User: A phenylalanine on a helix of the target, a HigA family addiction module antidote protein from Alphaproteobacteria, lies at the heart of the site for this antibody Fv. How does the starting design meet it?
Target: MPRTRTHPGEVLREEFMKPLNLSANALALALRVPATRIGDIIRTEKPRAVTADTAIRLARYFGTSPEFWLNLQSAYDLSCTLADRGAAIERDVRPRKEVAA
Starting Fv: VH: DVQLQESGPSLVKPSQTLSLTCSVTGDTRSLFIWSWIRKFPGNRLEYMGYVLTKGVTYYNPSLKSRISITRDTSKNQYYLDLNSVTTEDTATYYCANLQNGYWGQGTLVTVSA VL: DIVLTQSPATLSVTPGNSVSLSCRASQSVYSFLHWYQQKSHESPRLLIKYASTLVSGIPSRFRGRGRGTRFRLSINSVETEDFGMYFCQQRLSEPLTFGGGTKLEIK

Structure prediction before any mutation:
Amino acid sequence: MPRTRTHPGEVLREEFMKPLNLSANALALALRVPATRIGDIIRTEKPRAVTADTAIRLARYFGTSPEFWLNLQSAYDLSCTLADRGAAIERDVRPRKEVAA
Amino acid sequence: DVQLQESGPSLVKPSQTLSLTCSVTGDTRSLFIWSWIRKFPGNRLEYMGYVLTKGVTYYNPSLKSRISITRDTSKNQYYLDLNSVTTEDTATYYCANLQNGYWGQGTLVTVSA
Amino acid sequence: DIVLTQSPATLSVTPGNSVSLSCRASQSVYSFLHWYQQKSHESPRLLIKYASTLVSGIPSRFRGRGRGTRFRLSINSVETEDFGMYFCQQRLSEPLTFGGGTKLEIK
């Protein structure tokens, strides 16, 4: 059964920061971003989206690709939106009719 | 300090599932992404996918529904299953942590009737 | 997928001379390009990350340059231990992709 996909902030917290004992403040300093940005990304409630700017900084720091983070974010956003609003969107938007040859 | 080692059968028949194990020893605290890569005859390398310690996966679209990458954190082992193999899947298979440059020695798997 | 084209396919050199290997990307990968060496019966060894950053422990005779779609790996004064295959890899886009390789061999 498909589920809401994992937010990149959970991956960052659980797979990267925890094993390194790396605080949000220390990571924010290394990335040259405000500490609140990291805290907002990794929180469990209403996590902040990872933007392209943040993805590039994370990629350079941890050795991932930027798309590693952005693809996680995109999958999360799509899964959440389908769960929350999918039926309403299907009701509101009709497919474009095919053009006869 | 960190060592990766692939293990599994060296010969698999067409249509069967290719199953490999990556065993990891040493200090893995900085190793977050566990990848599988294969090298075909003729030296072409293909990135197959990864698994994270908590089970998040990525698979190359070229392998789509044929590939599964899993892990057992209690054993420090990571697994590759490739279904419905053909002779075109003959390759040397590597497990790797690309971020830190750790690769296993590679294991040659031949798919032949 | 981003295609990486390496040239030449084979490069013959006498030890002591210098060489340059080329990698061209089908679209810009900015600086997200890395270089590996692979000797016979060995696993790949990371040499250069982010186009120009030498990996710790790699001899300084290796140098990477480039940005965008064109990249070069230079080896100043080739040593006998340098013979083998060299691959470029992009880490901008998933799936990650590799070049076809350049074989560096003794002349």

Advisor: That residue is target Phe68, covered by heavy Ile33, Tyr50 and Leu52. The heavy chain also reaches target Glu15, Phe16 and Leu20, while the light chain meets target Arg60, Pro66, Glu67 and Asn71. Numbering is sequential along each chain. All structures and binding effects here are predicted, not measured. Each variant is compared with the template, the best design so far.

User: What does light Tyr50→Trp/Arg91→Tyr/Glu94→Lys do?

Advisor: It is expected to reduce affinity sharply. In the template, light Tyr50 in CDR-L2 hydrogen-bonds to the backbone of target Ala59. In CDR-L3, Arg91 only grazes the target, while Glu94 bonds to target Asn71 and the Glu67 backbone. The variant has no reliable predicted placement, so its new contacts are unknown.

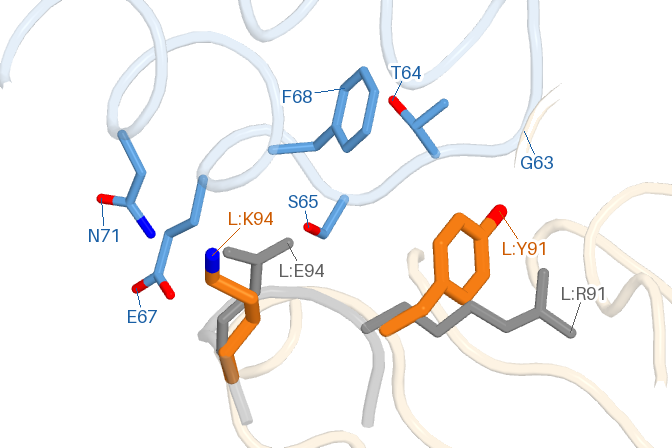
Light Glu94→Lys and Arg91→Tyr near target Gly63, Ser65, Glu67 and Asn71, with old side chains gray, new ones orange and target residues blue. In every panel, a dashed line is a polar contact in that particular model; the discussion ignores those that don't recur across predictions.

User: And just light Tyr50→Trp/Glu94→Lys?

Advisor: Again, affinity is expected to fall steeply, with no dependable model of the complex, so this pair suffices for the loss. Tryptophan lacks tyrosine's hydroxyl, and lysine cannot accept hydrogen bonds as glutamate does. Either could matter, and a positive charge near target Glu67 does not rescue the pair.

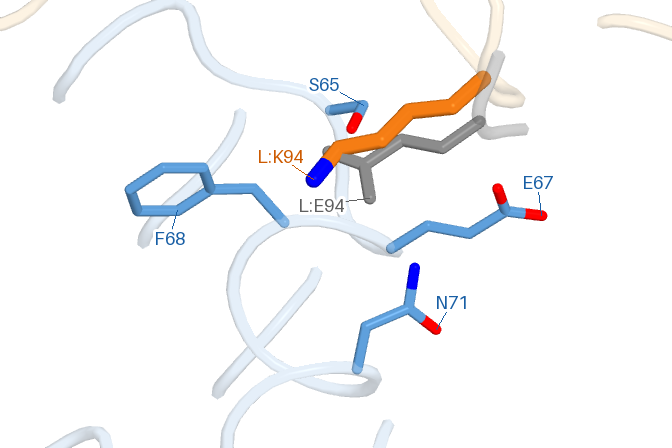
Light Glu94→Lys near target Ser65, Glu67, Phe68 and Asn71.

User: What about heavy Ile33→Arg with light Arg91→Met?

Advisor: A large reduction in affinity is expected. Heavy Ile33 in CDR-H1 rests against target Phe16 and Phe68, and burying a charge there is plausibly costly. But the variant cannot be placed with confidence, and the light edit may contribute.

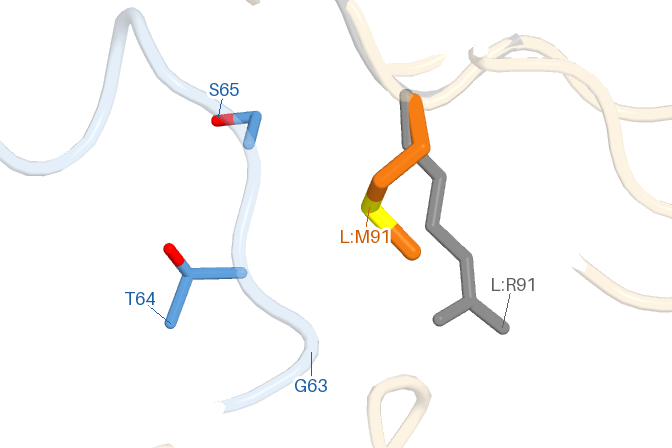
Light Arg91→Met near target Gly63, Thr64 and Ser65.

User: How does heavy Ser30→Ile with light Arg91→Ser fare?

Advisor: Predicted affinity stays about the same. Heavy Ile30 in CDR-H1 leans on target Leu20, which serine only brushed. Light Ser91, like the arginine, just skims target Thr64 through Pro66. The added hydrophobic contact brings no net benefit in this pairing, and the template stands.

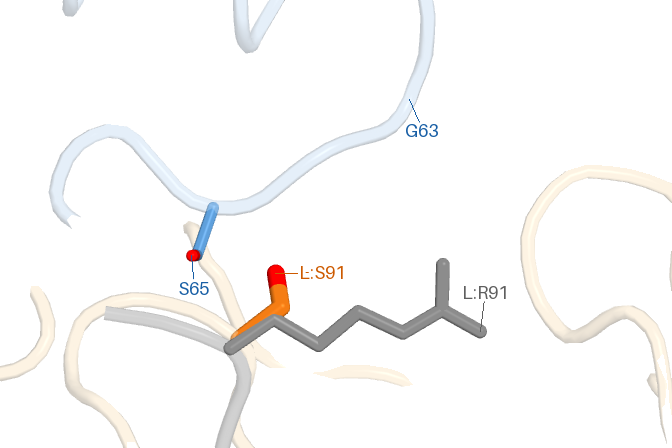
Light Arg91→Ser near target Gly63 and Ser65.

User: What happens with heavy Leu52→Phe/Val56→Pro in CDR-H2?

Advisor: These edits are expected to reduce affinity greatly. Heavy Leu52 fits among target Val11, Glu15 and Phe68, and heavy Val56 lies at the edge, near target Leu72. No credible arrangement emerges for the variant. The ring may be too bulky, or proline may distort the loop.

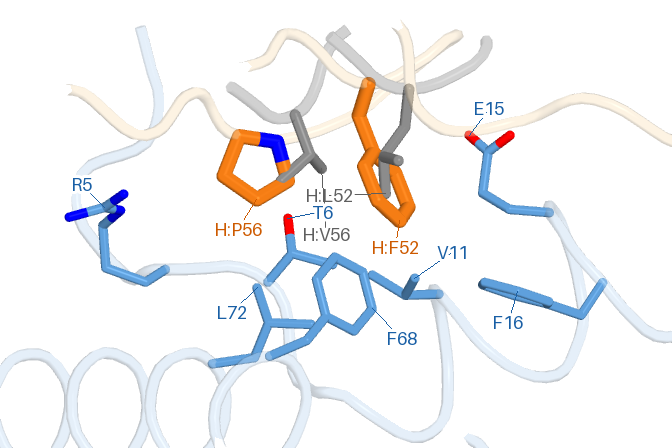
Heavy Leu52→Phe/Val56→Pro near target Val11, Glu15, Phe68 and Leu72.

User: And heavy Thr53→Ser with light Arg91→Ser?

Advisor: The pair is expected to enhance affinity and becomes the template. Heavy Ser53 in CDR-H2 keeps threonine's backbone and side-chain hydrogen bonds to target Glu15, and light Ser91 stays peripheral. The contacts do not explain the gain, and neither edit is seen alone.

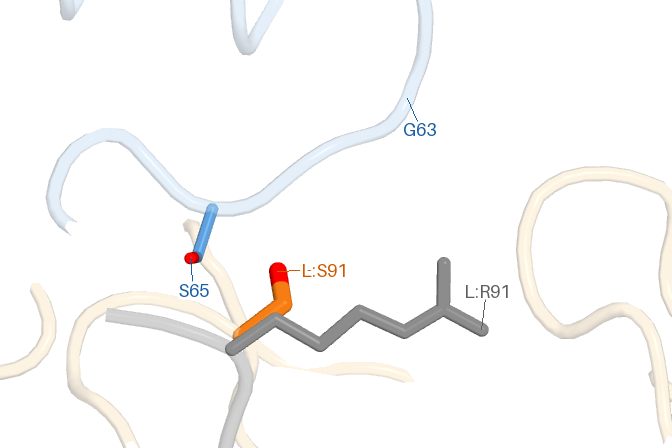
Light Arg91→Ser beside target Gly63 and Ser65.

User: What does light Phe32→Trp do in CDR-L1?

Advisor: It is expected to enhance affinity, and it is carried forward. Phenylalanine lies against target Pro66 alone, whereas tryptophan also reaches target Ala59 and Arg60. Light Tyr50 loses its hydrogen bond to the Ala59 backbone, but the broader ring's coverage appears to outweigh that.

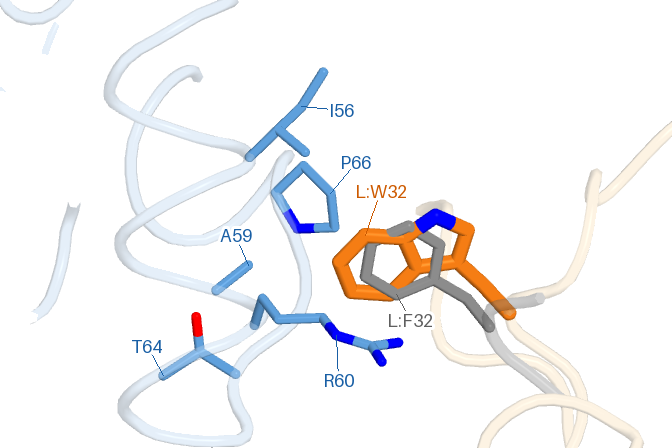
Light Phe32→Trp near target Ala59, Arg60 and Pro66.

User: How about heavy Phe32→Tyr/Lys54→Tyr with light Glu94→Ile?

Advisor: Expected affinity drops a long way. Heavy Tyr32 in CDR-H1 keeps phenylalanine's contacts with target Phe16, Leu20 and Phe62, but brings a hydroxyl to that oily patch. Heavy Tyr54 in CDR-H2 shifts its packing from target Glu14 and Glu15 to Glu10 and Glu14, and removes a positive charge beside these acids. Light Ile94 gains contact with target Phe68 but loses the bond to Asn71. Any of the three could be costly.

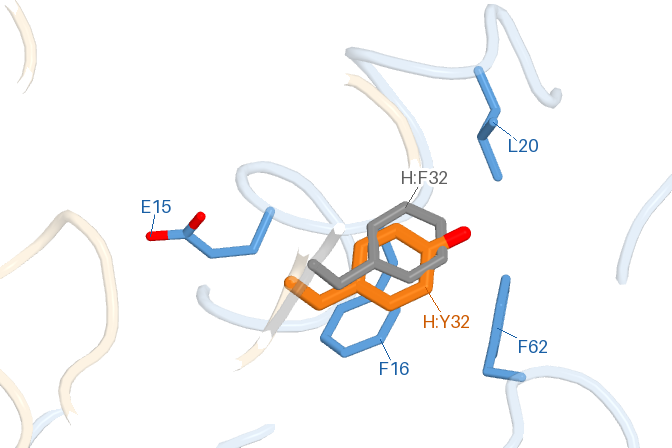
Heavy Phe32→Tyr near target Glu15, Phe16, Leu20 and Phe62.

User: And light Ser93→Asn/Glu94→Phe in CDR-L3?

Advisor: This variant is expected to reduce affinity. Light Asn93 preserves the hydrogen bond to target Glu67 and adds packing there. Light Phe94 reaches target Phe68 but, like isoleucine, gives up the Asn71 bond, which suggests that extra hydrophobic contact is a poor substitute. Heavy Phe32 also trades target Phe62 for Glu15.

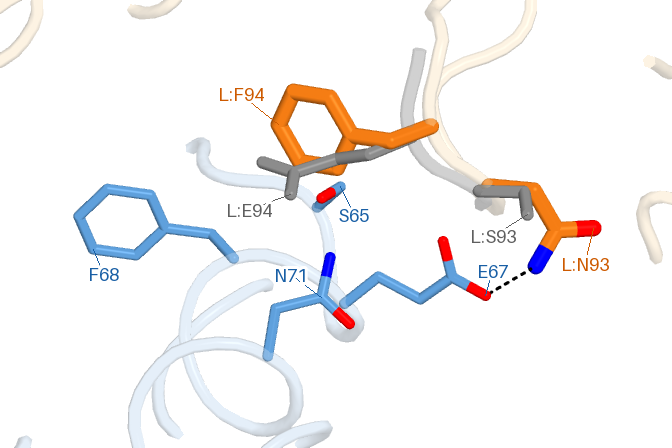
Light Ser93→Asn/Glu94→Phe near target Ser65, Glu67, Phe68 and Asn71.

User: What about heavy Tyr58→Phe with light Trp32→Phe?

Advisor: Lower affinity is expected. Heavy position 58 in CDR-H2 has no lasting target contact with either ring. Light Phe32 lets go of target Ala59 and Arg60, keeping only Pro66, while light Tyr50 regains its Ala59 bond. This reverses the earlier tryptophan edit, making the smaller ring the likely cause.

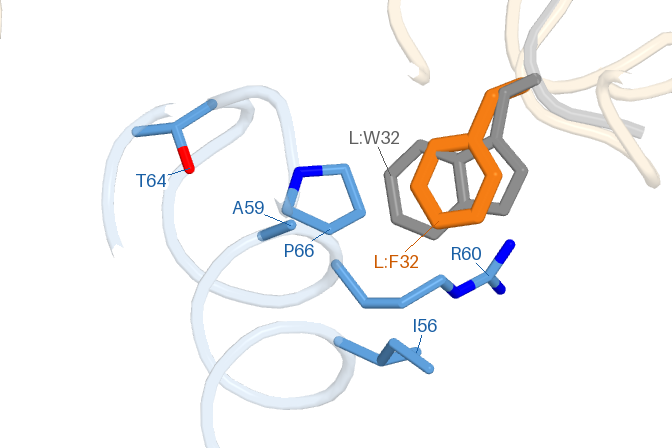
Light Trp32→Phe near target Ala59, Arg60 and Pro66.

User: How does heavy Arg29→Lys/Ser30→Arg/Phe32→Leu in CDR-H1 compare?

Advisor: Together they are expected to reduce affinity. Heavy Lys29 remains marginal, and Arg30 gains contact with target Leu20. Heavy Leu32 keeps target Phe16 and Leu20 but exchanges Phe62 for Pro19. Heavy Ile33 also loses target Thr64 and Phe68, and heavy Leu52 loses Val11. Looser hydrophobic packing may outweigh new hydrogen bonds to target Gly63 and Ser65.

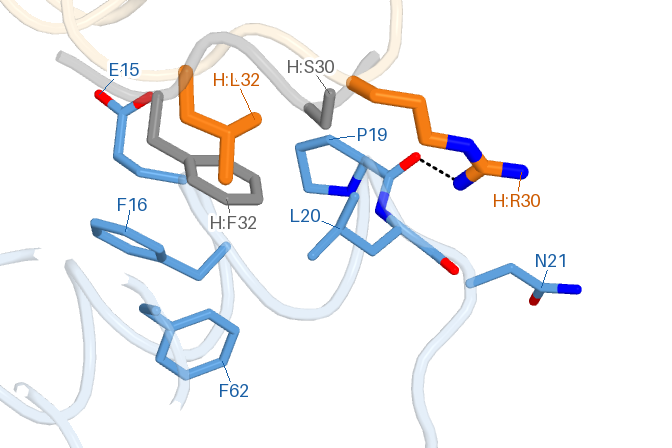
Heavy Ser30→Arg/Phe32→Leu near target Phe16, Pro19, Leu20 and Phe62.

User: What comes of heavy Leu52→Val/Gly55→Asp/Gln99→Ser?

Advisor: The trio is expected to enhance affinity, giving a new template. Heavy Val52 releases target Val11 but keeps Glu15 and Phe68. Heavy Asp55 in CDR-H2 forms a salt bridge with target Arg3, where glycine had no steady partner. Heavy Ser99 in CDR-H3 adds a hydrogen bond to the backbone of target Gly63, which the template's glutamine only lay against. Light Glu94 gains a bond to target Ser65, while heavy Ser53 swaps its Glu15 bonds for packing. The new polar links plausibly help, but no edit can be credited alone.

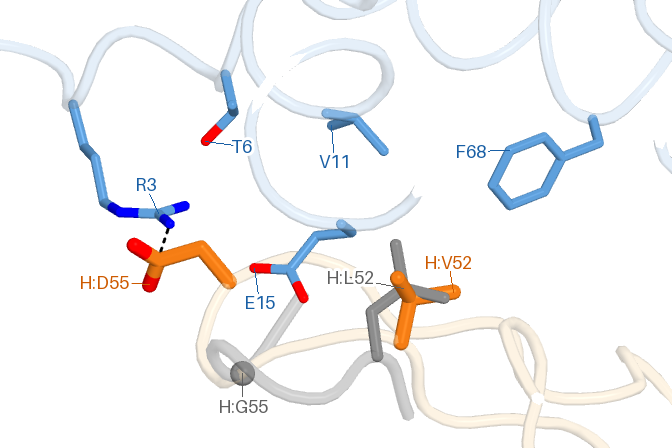
Heavy Leu52→Val/Gly55→Asp near target Arg3, Val11, Glu15 and Phe68.

User: And light Ser93→Tyr?

Advisor: Affinity is expected to be essentially unchanged, so serine stays. Tyrosine replaces the hydrogen bond to target Glu67 with packing against it. Light Leu92 gains contact with target Pro66, and heavy Ser99 bonds to the backbone of target Phe62. The gains and the loss seem to balance.

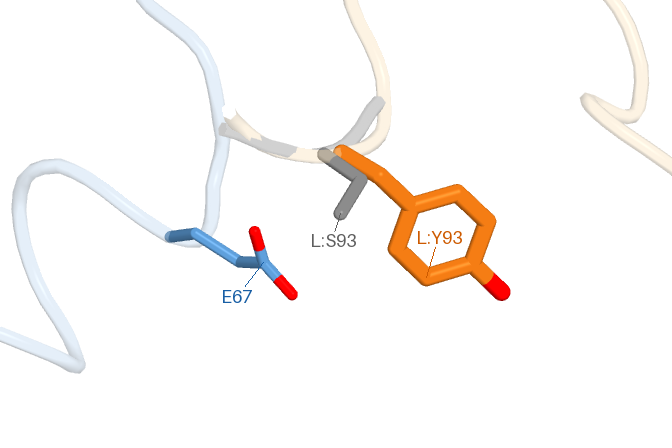
Light Ser93→Tyr beside target Glu67.

User: What does heavy Arg29→Pro do?

Advisor: It is expected to reduce affinity. Both residues only brush target Pro19 and Leu20, and the variant even gains contacts elsewhere, including a salt bridge from heavy Arg71 to target Glu15. The contacts leave the loss unexplained, though proline may constrain CDR-H1 unfavorably.

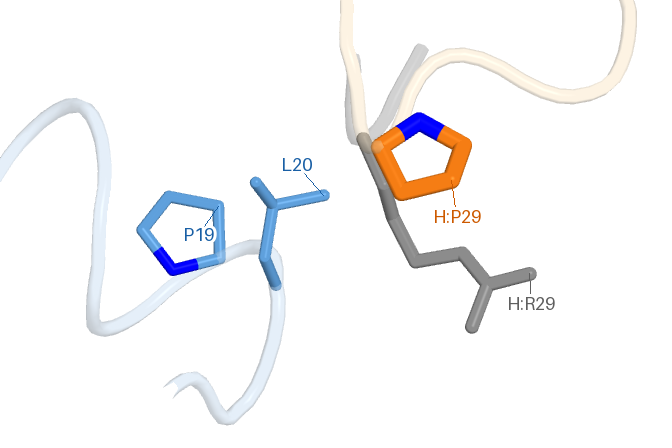
Heavy Arg29→Pro near target Pro19 and Leu20.

User: How about heavy Tyr50→Met in CDR-H2?

Advisor: A reduction in affinity is expected. Methionine still meets target Phe68, now joined by heavy Val56, but heavy Asp55 loses its salt bridge to target Arg3 and light Glu94 no longer packs against target Glu67. The rigid aromatic ring may seat the neighboring loops better than a flexible chain does.

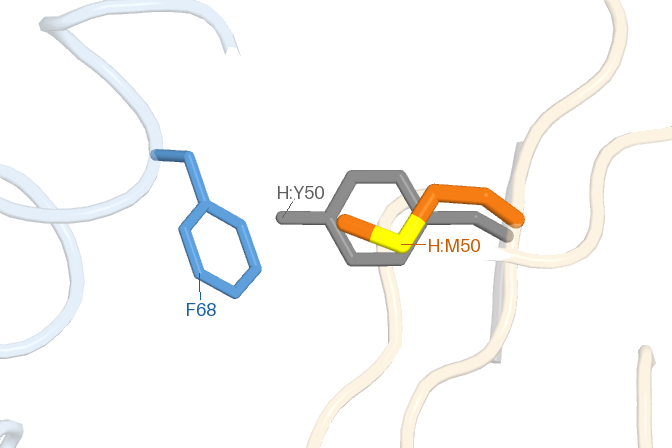
Heavy Tyr50→Met beside target Phe68.

User: And heavy Ile33→Tyr?

Advisor: Predicted affinity goes down. Isoleucine touches target Thr64 and Phe68, while tyrosine keeps only Thr64, and heavy Ser53 loses its contact with target Glu15. The larger side chain probably fits poorly beside Phe68.

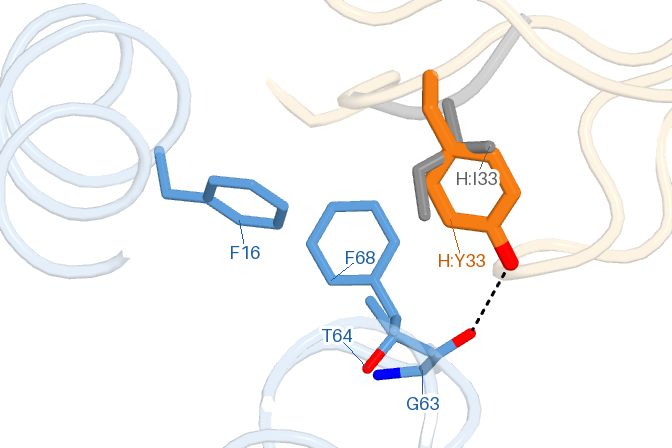
Heavy Ile33→Tyr near target Phe16, Thr64 and Phe68.

User: Which design is best overall?

Advisor: The template carrying heavy Leu52→Val/Thr53→Ser/Gly55→Asp/Gln99→Ser and light Phe32→Trp/Arg91→Ser. It is expected to enhance affinity greatly over the start, and its interface is predicted with confidence.
Final Fv: VH: DVQLQESGPSLVKPSQTLSLTCSVTGDTRSLFIWSWIRKFPGNRLEYMGYVVSKDVTYYNPSLKSRISITRDTSKNQYYLDLNSVTTEDTATYYCANLSNGYWGQGTLVTVSA VL: DIVLTQSPATLSVTPGNSVSLSCRASQSVYSWLHWYQQKSHESPRLLIKYASTLVSGIPSRFRGRGRGTRFRLSINSVETEDFGMYFCQQSLSEPLTFGGGTKLEIK

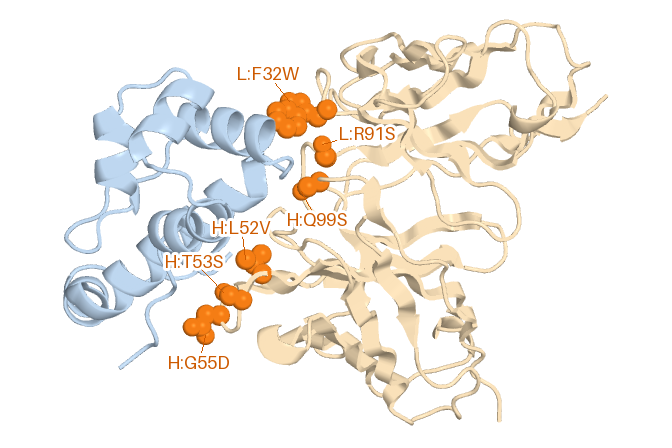
The whole final complex, with the target pale blue, the binder pale orange and side chains that differ from the start as orange spheres.

User: What does this target want from a binder?

Advisor: The predictions favor a closely fitted hydrophobic center. Target Phe68 is served by compact aliphatic side chains at heavy 33 and 52 and an aromatic one at heavy 50. Heavy Phe32 covers target Phe16, Leu20 and Phe62, and a broad tryptophan at light 32 spans target Ala59, Arg60 and Pro66.

Around that center, they favor an acid at heavy 55 facing target Arg3, a small hydrogen-bonding residue at heavy 99 for the Gly63 backbone, and glutamate at light 94 for target Ser65, Glu67 and Asn71, though none of these is isolated by a single edit. Light 93 accepts serine or tyrosine.

They disfavor tyrosine at heavy 33, methionine at heavy 50 and proline at heavy 29. With less certainty, since other edits come along, they also argue against a charge at heavy 33, a ring at heavy 52, and replacing heavy Phe32 or light Glu94.